Client: My target is a TNase-like domain-containing protein from Methyloceanibacter methanicus, possibly just one domain of it, and my binder is a nanobody. Where do they meet?

Target: MRPGVRDDRPSAKLVAVDGDSLRASNGEEYRIFAIDAPELHQTCTDAKGKEWDCGRAAKTALAKLIRSGDVSCVEKATDKYGRNVAQCRAKGVPDIGETMVREGYAIDLGRKTGFAYAGVESEARAAGKGIWAGTFQRPGEWRENNPRTD

Starting nanobody: QVQLVESGGGPVEAGGSLRLSCAASGRTFRRLSMAWFRQAPGKEREFLSVLIWSSGSASIADSVKGRFTMSRDPAKITVYLQMNGLKPEDTAVYYCAASRTIRFSGPLLAEEVDDWGQGTQVTVSS

Co-folded model of the target and the binder:
Amino acid sequence: MRPGVRDDRPSAKLVAVDGDSLRASNGEEYRIFAIDAPELHQTCTDAKGKEWDCGRAAKTALAKLIRSGDVSCVEKATDKYGRNVAQCRAKGVPDIGETMVREGYAIDLGRKTGFAYAGVESEARAAGKGIWAGTFQRPGEWRENNPRTD
Amino acid sequence: QVQLVESGGGPVEAGGSLRLSCAASGRTFRRLSMAWFRQAPGKEREFLSVLIWSSGSASIADSVKGRFTMSRDPAKITVYLQMNGLKPEDTAVYYCAASRTIRFSGPLLAEEVDDWGQGTQVTVSS
């Protein structure tokens, strides 16, 4: 047990619900600023042409980042669905959204958010990170082609 | 900017109790953290507690856990620090703080504070 912080377990109060959203214990949802991750049930294609569960992998990657503890967020906006759009950090991870893009688990949202991570995205693409190791449908396009009824 | 006014400090005998209040006014954010810090003479400001305004959820530093509790009254836009079992080591200036940083775990850092109150003196005699 760490001195001074008896119940400060990493990320116990937040969970990742997909690759770009967090939910707090009080039910509030936080949308990670400036990124778009594969939808939870979306698949991607790897370098050999095999499908993989990139949406679930993105969720797992986000969950891993918040597990370190000391998680905080600064709210940037409210989106059209009423969600809190926030820039978040964790211990050892000064910008969670930037890290998700750098590791190839999300793309930059583009002009709407000032191309905040476009350079990091270019680096991830060039290095073949994550979703860039093969091919994938951009998440917005995938949503249009795979609408949810529930 | 959020303006913060602390009250409720003063002298108290060891073992006694005090309740500090911090009334907030000015532009308020829907999502902010409110916090208490203290600073003893010759020491750096010490984090005591932080409360997420939207939920009322609060956490307390281990050094004062079990003795201090933080709460809010949303109708009065006020936060409180209830201090019980006071010791001479609790003698300090107590500061209310507000931050746009929402702290889900760990202490609120002094550099993350956007607005400080003027402070209220608590003096605990033996």

Consultant: The site spans target strand residues including Leu14, Glu28, Tyr30 and Val71 to Glu75, with loop residues such as Asn26 and Asp70. Numbering runs sequentially along each chain, without an antibody scheme. Every structure, gain, loss and tie here is computed rather than measured.

Client: Each variant builds on the best design so far, the incumbent. What does R31L do in CDR1?

Consultant: Predicted affinity decreases. The binder's Arg31 forms salt bridges with the target's Glu28 and Glu75, whereas leucine makes no lasting contact. This acidic patch probably needs a long, positive partner.

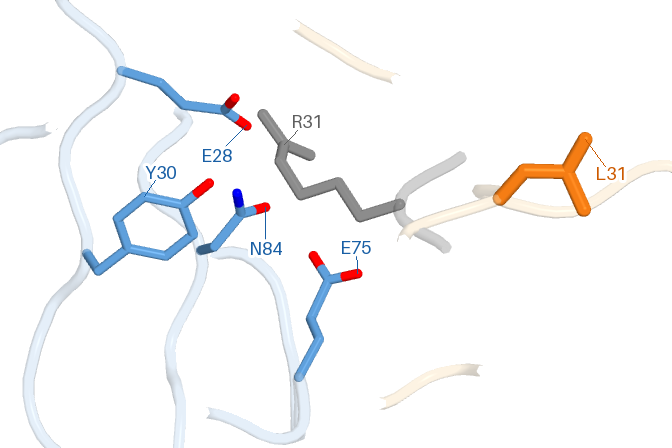
R31L near target Glu28 and Glu75, with the old side chain gray, the new one orange and target residues blue. These views use one predicted model apiece and draw its polar contacts as dashes; the text follows the consensus of the predictions, so the two can differ.

Client: And F104W, in CDR3?

Consultant: The calculation strongly disfavors it. Phe104 nestles against the target's Leu14, Tyr30, Val71 and Cys73, and its backbone hydrogen-bonds with Val71. Tryptophan yields no reliable placement, perhaps because its larger ring does not fit.

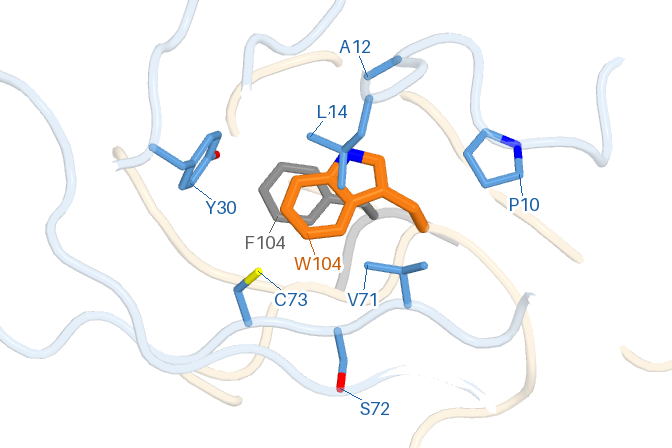
F104W with target Leu14, Tyr30, Val71 and Cys73.

Client: What about F104R?

Consultant: The predicted effect is strongly negative, and again the model cannot settle on a complex. A charged side chain presumably suits that hydrophobic patch poorly, so Phe104 stays.

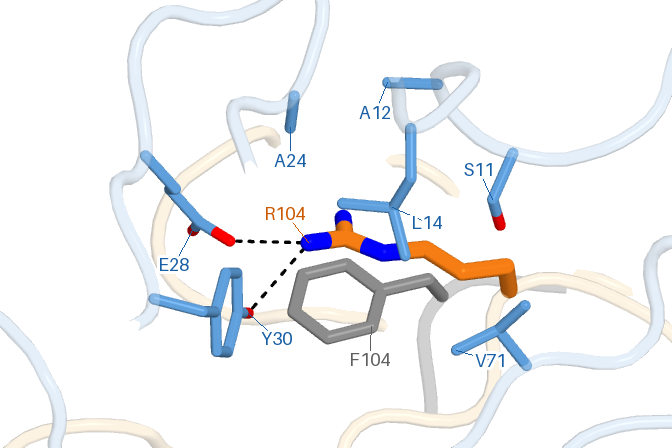
F104R with target Leu14, Tyr30 and Val71.

Client: Next door, R103K?

Consultant: Predicted affinity increases, making this the incumbent. Lysine still rests against the target's Ser72, but loses arginine's hydrogen bond to the Asp70 backbone and sits near the like-charged Arg89. Those contacts do not explain the gain.

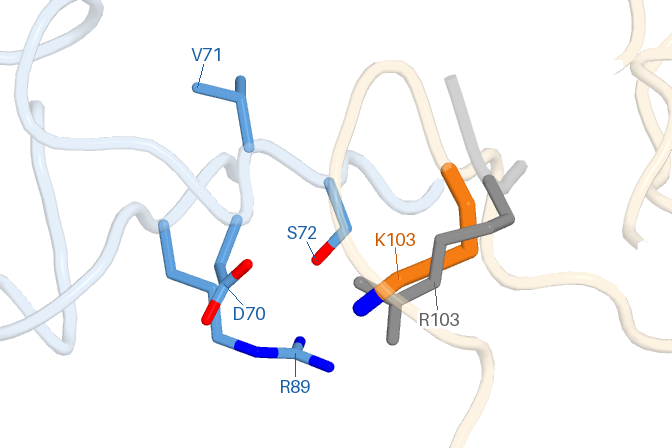
R103K with target Asp70, Ser72 and Arg89.

Client: How does G56S fare in CDR2?

Consultant: It is less likely to bind, by the model. Neither residue keeps contact with the target, so the cause is unclear; the loop may need glycine's flexibility.

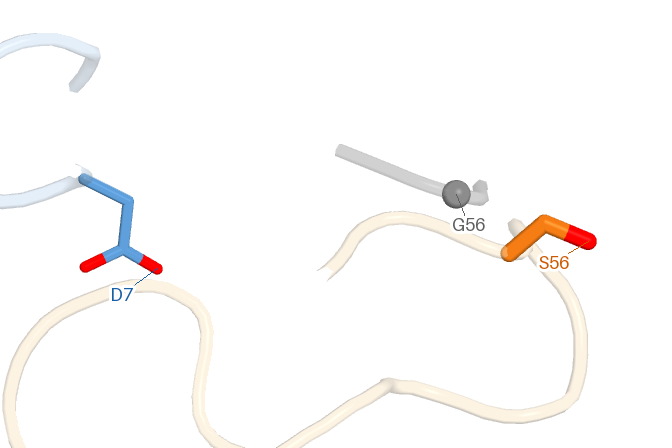
G56S with target Asp7.

Client: Back in CDR3, S105L?

Consultant: The calculation disfavors it. Ser105 hydrogen-bonds to the target backbone at Asp70 and Val71. Leucine keeps the main-chain link to Val71 but trades the other bonding for contact with Pro10 and Gly69 to Val71. Bulk seems unhelpful here.

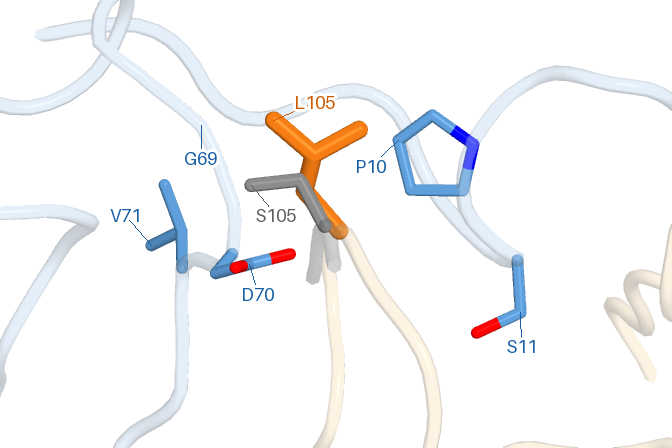
S105L with target Pro10, Gly69, Asp70 and Val71.

Client: And S105G?

Consultant: Its predicted effect is positive, and it joins Lys103 in the incumbent. Glycine gives up serine's hydrogen bonds and only grazes the target, while the binder's neighboring Gly106 gains a backbone hydrogen bond to Asp70. Having no side chain may let the loop settle more comfortably.

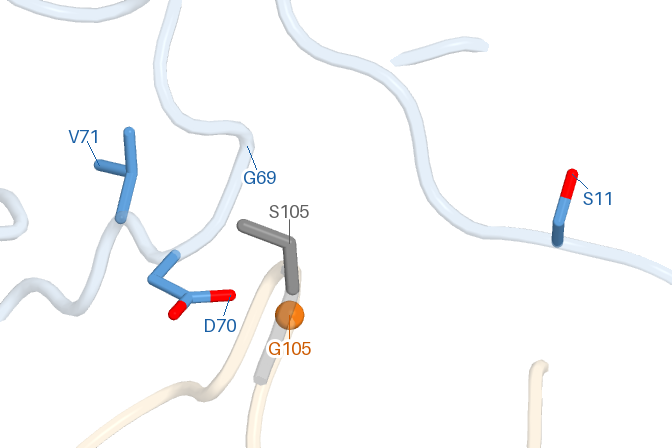
S105G with target Gly69, Asp70 and Val71.

Client: Suppose S55G in CDR2 comes with T101V and G105W in CDR3?

Consultant: Predicted affinity decreases sharply. Gly55 bonds to the target's Asn26 through its backbone, Val101 loses threonine's close contact with Val74, and Trp105 leans against Pro10 and Asp70. The binder repositions, losing hydrogen bonds from its Ser54 to Glu28 and its Gly106 to Asp70. No single substitution can be blamed.

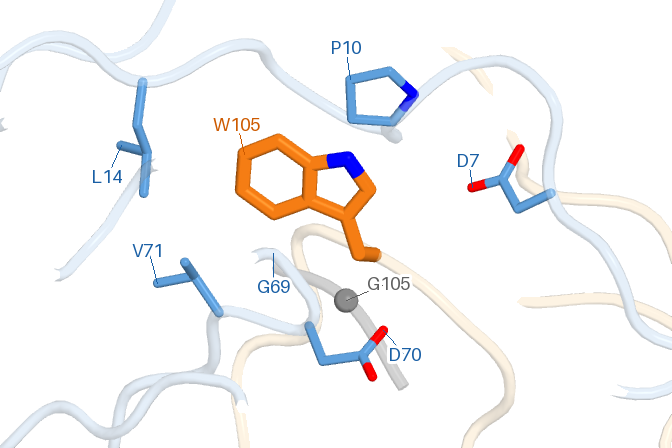
G105W with target Pro10, Asp70 and Val71.

Client: What does S55G do alone?

Consultant: The predicted effect is negative, though less severe than the trio's. Ser55 lies against the target's Asn26, and glycine loses that contact, which may explain the drop. The binder's Lys103 gains a salt bridge to Asp70, but Gly106 loses its bond there.

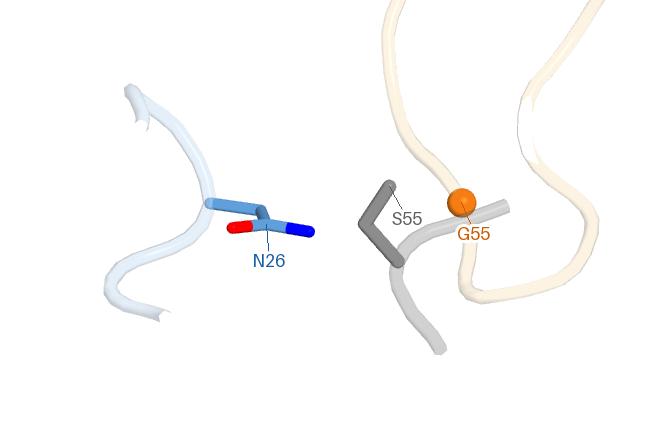
S55G with target Asn26.

Client: And S55G with G105S and E111S, both in CDR3?

Consultant: That variant is disfavored by the calculation. Ser105 recovers its hydrogen bonds and Gly55 bonds to the target's Asn26, but the binder shifts and Gly106 releases Asp70. Position 111 stays off the interface. Since the separate comparisons prefer Ser55 and Gly105, both changes plausibly contribute.

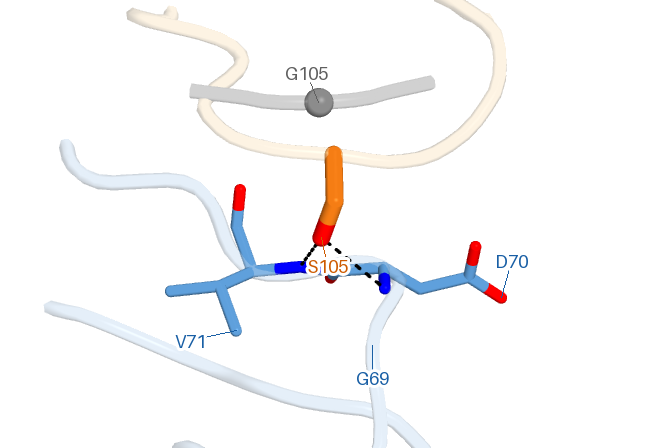
G105S with target Gly69, Asp70 and Val71.

Client: How about S57G in CDR2?

Consultant: Predicted affinity is essentially unchanged, so the incumbent stands. Both residues merely skim the target around Ser11. The binder moves, gaining the Lys103 salt bridge to Asp70 while losing other contacts, including Gly106's bond; these changes may cancel.

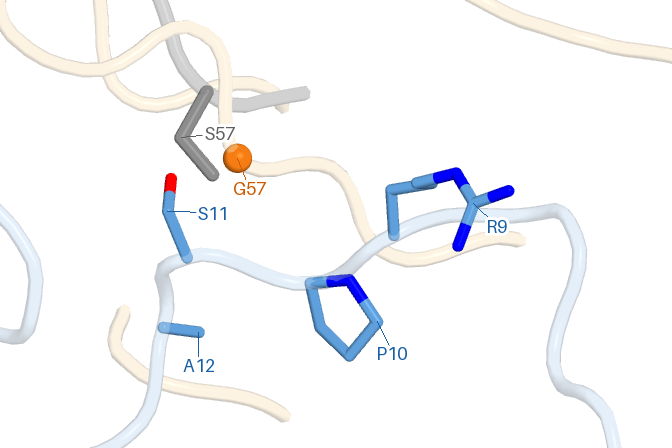
S57G with target Arg9 to Ala12.

Client: What happens with I52N in CDR2, plus R100K and T101V in CDR3?

Consultant: This variant is more likely to bind, by the model, and all three carry forward. Position 52 stays out of contact, Lys100 loosens arginine's hold on the target's Val74, and Val101 moves from Val74 to Ser72. Gly106's bond goes, but the binder's Ser54 gains a backbone hydrogen bond to Asn26, Ile102 presses against Cys73, and Lys103 pairs with Asp70. Better seating of these neighbors may be the benefit, though the credit belongs to the set.

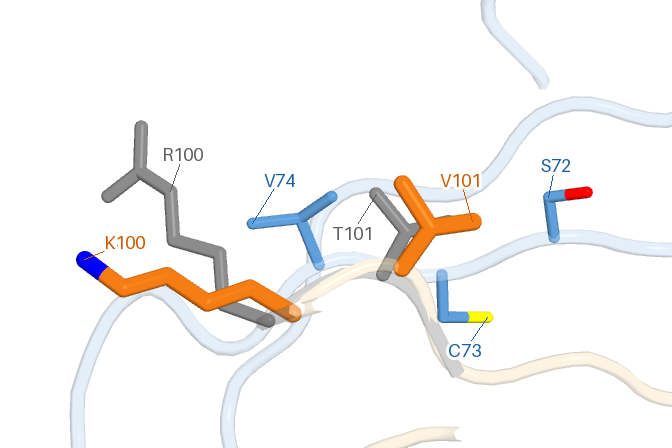
T101V and R100K with target Ser72, Cys73 and Val74.

Client: Then S54Y, in CDR2?

Consultant: The calculation disfavors it. Ser54 hydrogen-bonds with the target's Asn26 and Glu28, while tyrosine loses both bonds and just brushes Asn26. The ring is probably too large for this polar spot.

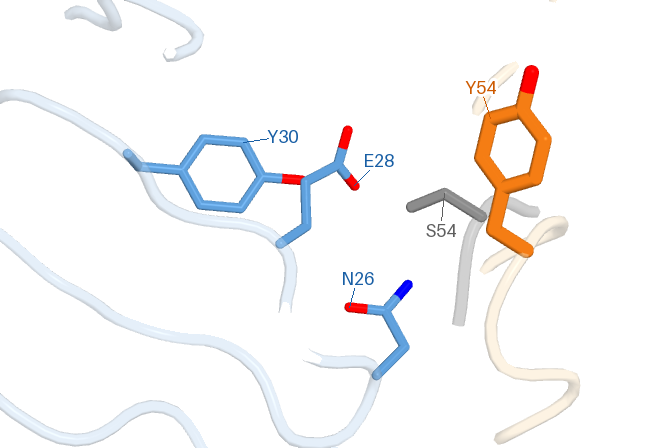
S54Y with target Asn26, Glu28 and Tyr30.

Client: What about R31K, S54N and G105D together?

Consultant: They cause a large decrease in predicted affinity. Lys31 hydrogen-bonds to the target's Asn84 but loses both of arginine's salt bridges, so charge alone may not suffice. Asn54 keeps the bond to Glu28 but loses Asn26. Asp105 bonds to the target backbone, yet brings negative charge beside Asp70. Their individual costs cannot be separated.

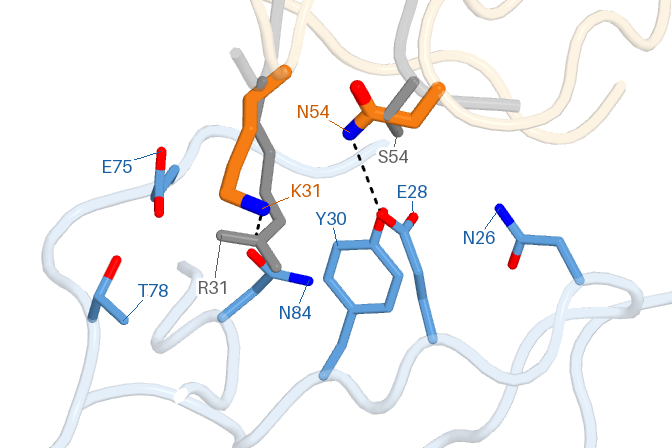
R31K and S54N with target Asn26, Glu28, Glu75 and Asn84.

Client: And I102L, G105P and G106S, all in CDR3?

Consultant: The predicted effect is strongly negative, with no dependable complex to inspect. In the incumbent, Ile102 pairs backbone to backbone with the target's Cys73, and the two glycines lightly touch Gly69 and Asp70. Replacing both, one with proline, could constrain the loop, but Leu102 may also contribute.

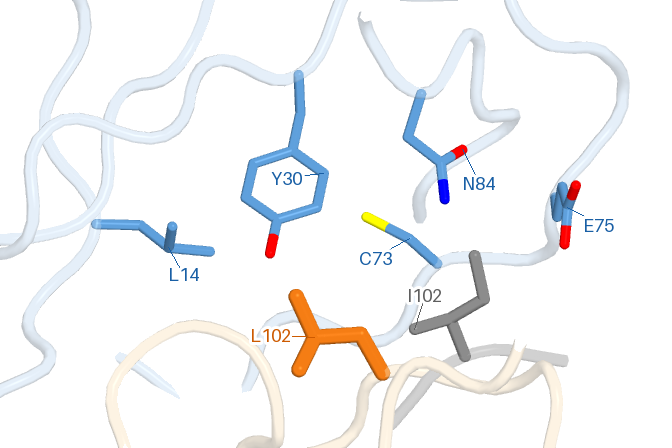
I102L with target Tyr30, Cys73 and Glu75.

Client: How do S57Y and A58V in CDR2 fare with K100Q in CDR3?

Consultant: By the model, that variant is less likely to bind. Ser57 now hydrogen-bonds to the target's Lys13, and tyrosine exchanges this for contact with Ser11 and Ala12. Val58 loses alanine's slight touch on Lys13, while Gln100 lies against Val74. Losing Lys13 might matter, but nothing isolates it.

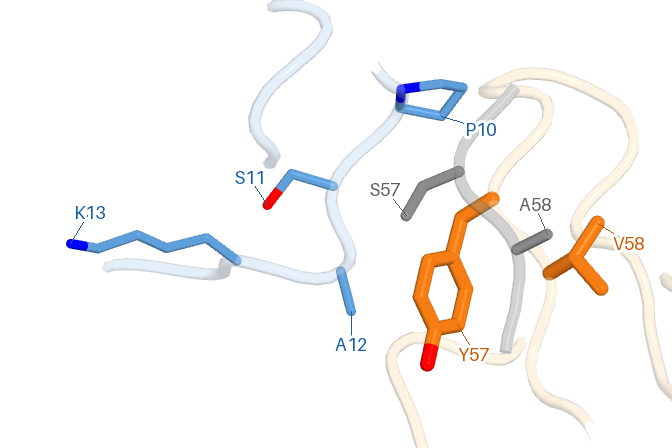
S57Y and A58V with target Ser11, Ala12 and Lys13.

Client: What does G105E do?

Consultant: Predicted affinity decreases. Glutamate makes hydrogen bonds that glycine lacks, to the target backbone at Asp70 and Val71. However, the binder shifts, and its Lys103 loses both the Asp70 salt bridge and a hydrogen bond to Ser72. Again, a side chain here seems to cost more than it earns.

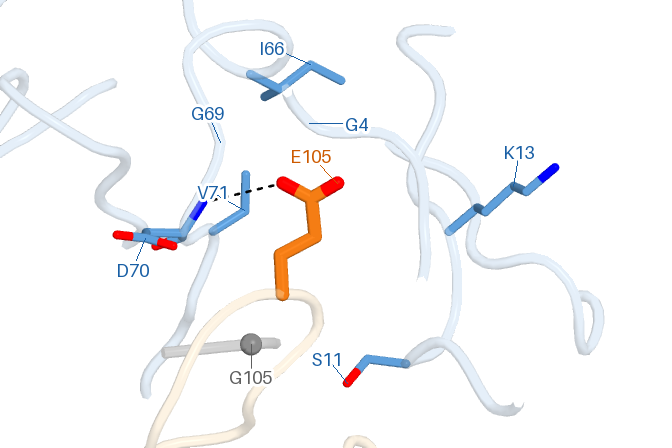
G105E with target Gly69, Asp70 and Val71.

Client: And I102R?

Consultant: It is heavily disfavored by the calculation. Arginine keeps the backbone pairing with the target's Cys73, though not isoleucine's snug contact, and reaches Glu28 and Tyr30. Meanwhile the binder's Arg31 loses its salt bridge to Glu28, and Ser54 its bond to Asn26. The two arginines appear to compete for one carboxylate.

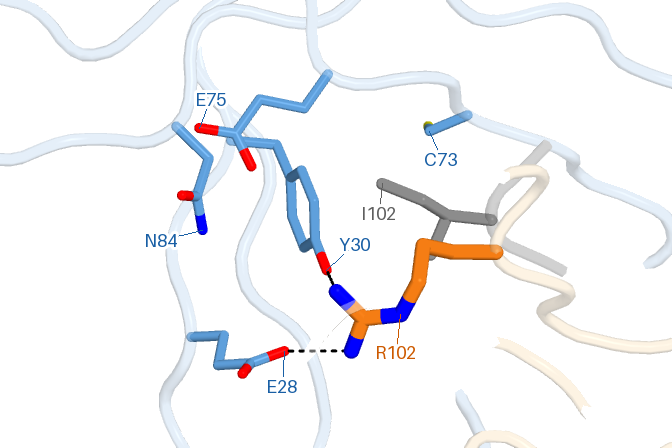
I102R with target Glu28, Tyr30 and Cys73.

Client: Which design comes out best overall?

Consultant: The one carrying I52N, R100K, T101V, R103K and S105G. Its predicted affinity is far above the start's, and its interface is modelled with confidence.

Final nanobody: QVQLVESGGGPVEAGGSLRLSCAASGRTFRRLSMAWFRQAPGKEREFLSVLNWSSGSASIADSVKGRFTMSRDPAKITVYLQMNGLKPEDTAVYYCAASKVIKFGGPLLAEEVDDWGQGTQVTVSS

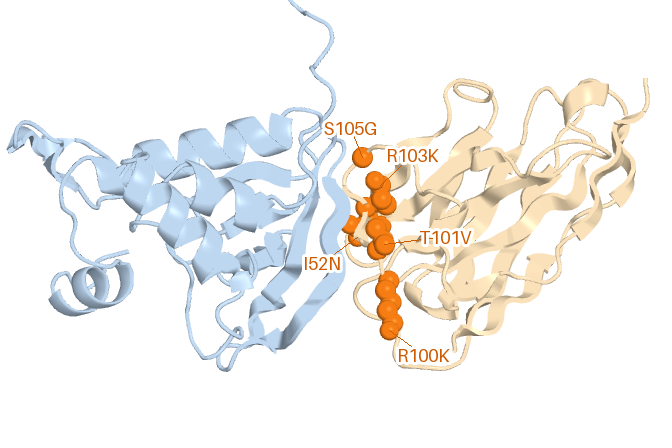
The final complex, with the target pale blue, the binder pale orange and side chains that differ from the start as orange spheres.

Client: So what does this target want from a binder?

Consultant: The predictions favor a CDR3 that pairs its backbone with the target's Val71 and Cys73, with hydrophobic Ile102 against Cys73 and Phe104 on the patch around Leu14 and Tyr30. They prefer lysine at binder position 103, beside Asp70 and Ser72, and glycine at 105. Asn52, Lys100 and Val101 are supported only as a group. The binder's Glu112 also pairs with the target's Arg89, though its contribution is untested.

In the other loops, they favor Arg31 bridging the target's Glu28 and Glu75, small polar serines at 54 and 55 beside Asn26, and glycine at 56. They argue against tryptophan or arginine at 104, arginine at 102, leucine at 31, tyrosine at 54, and bulky or acidic side chains at 105, even when these add contacts.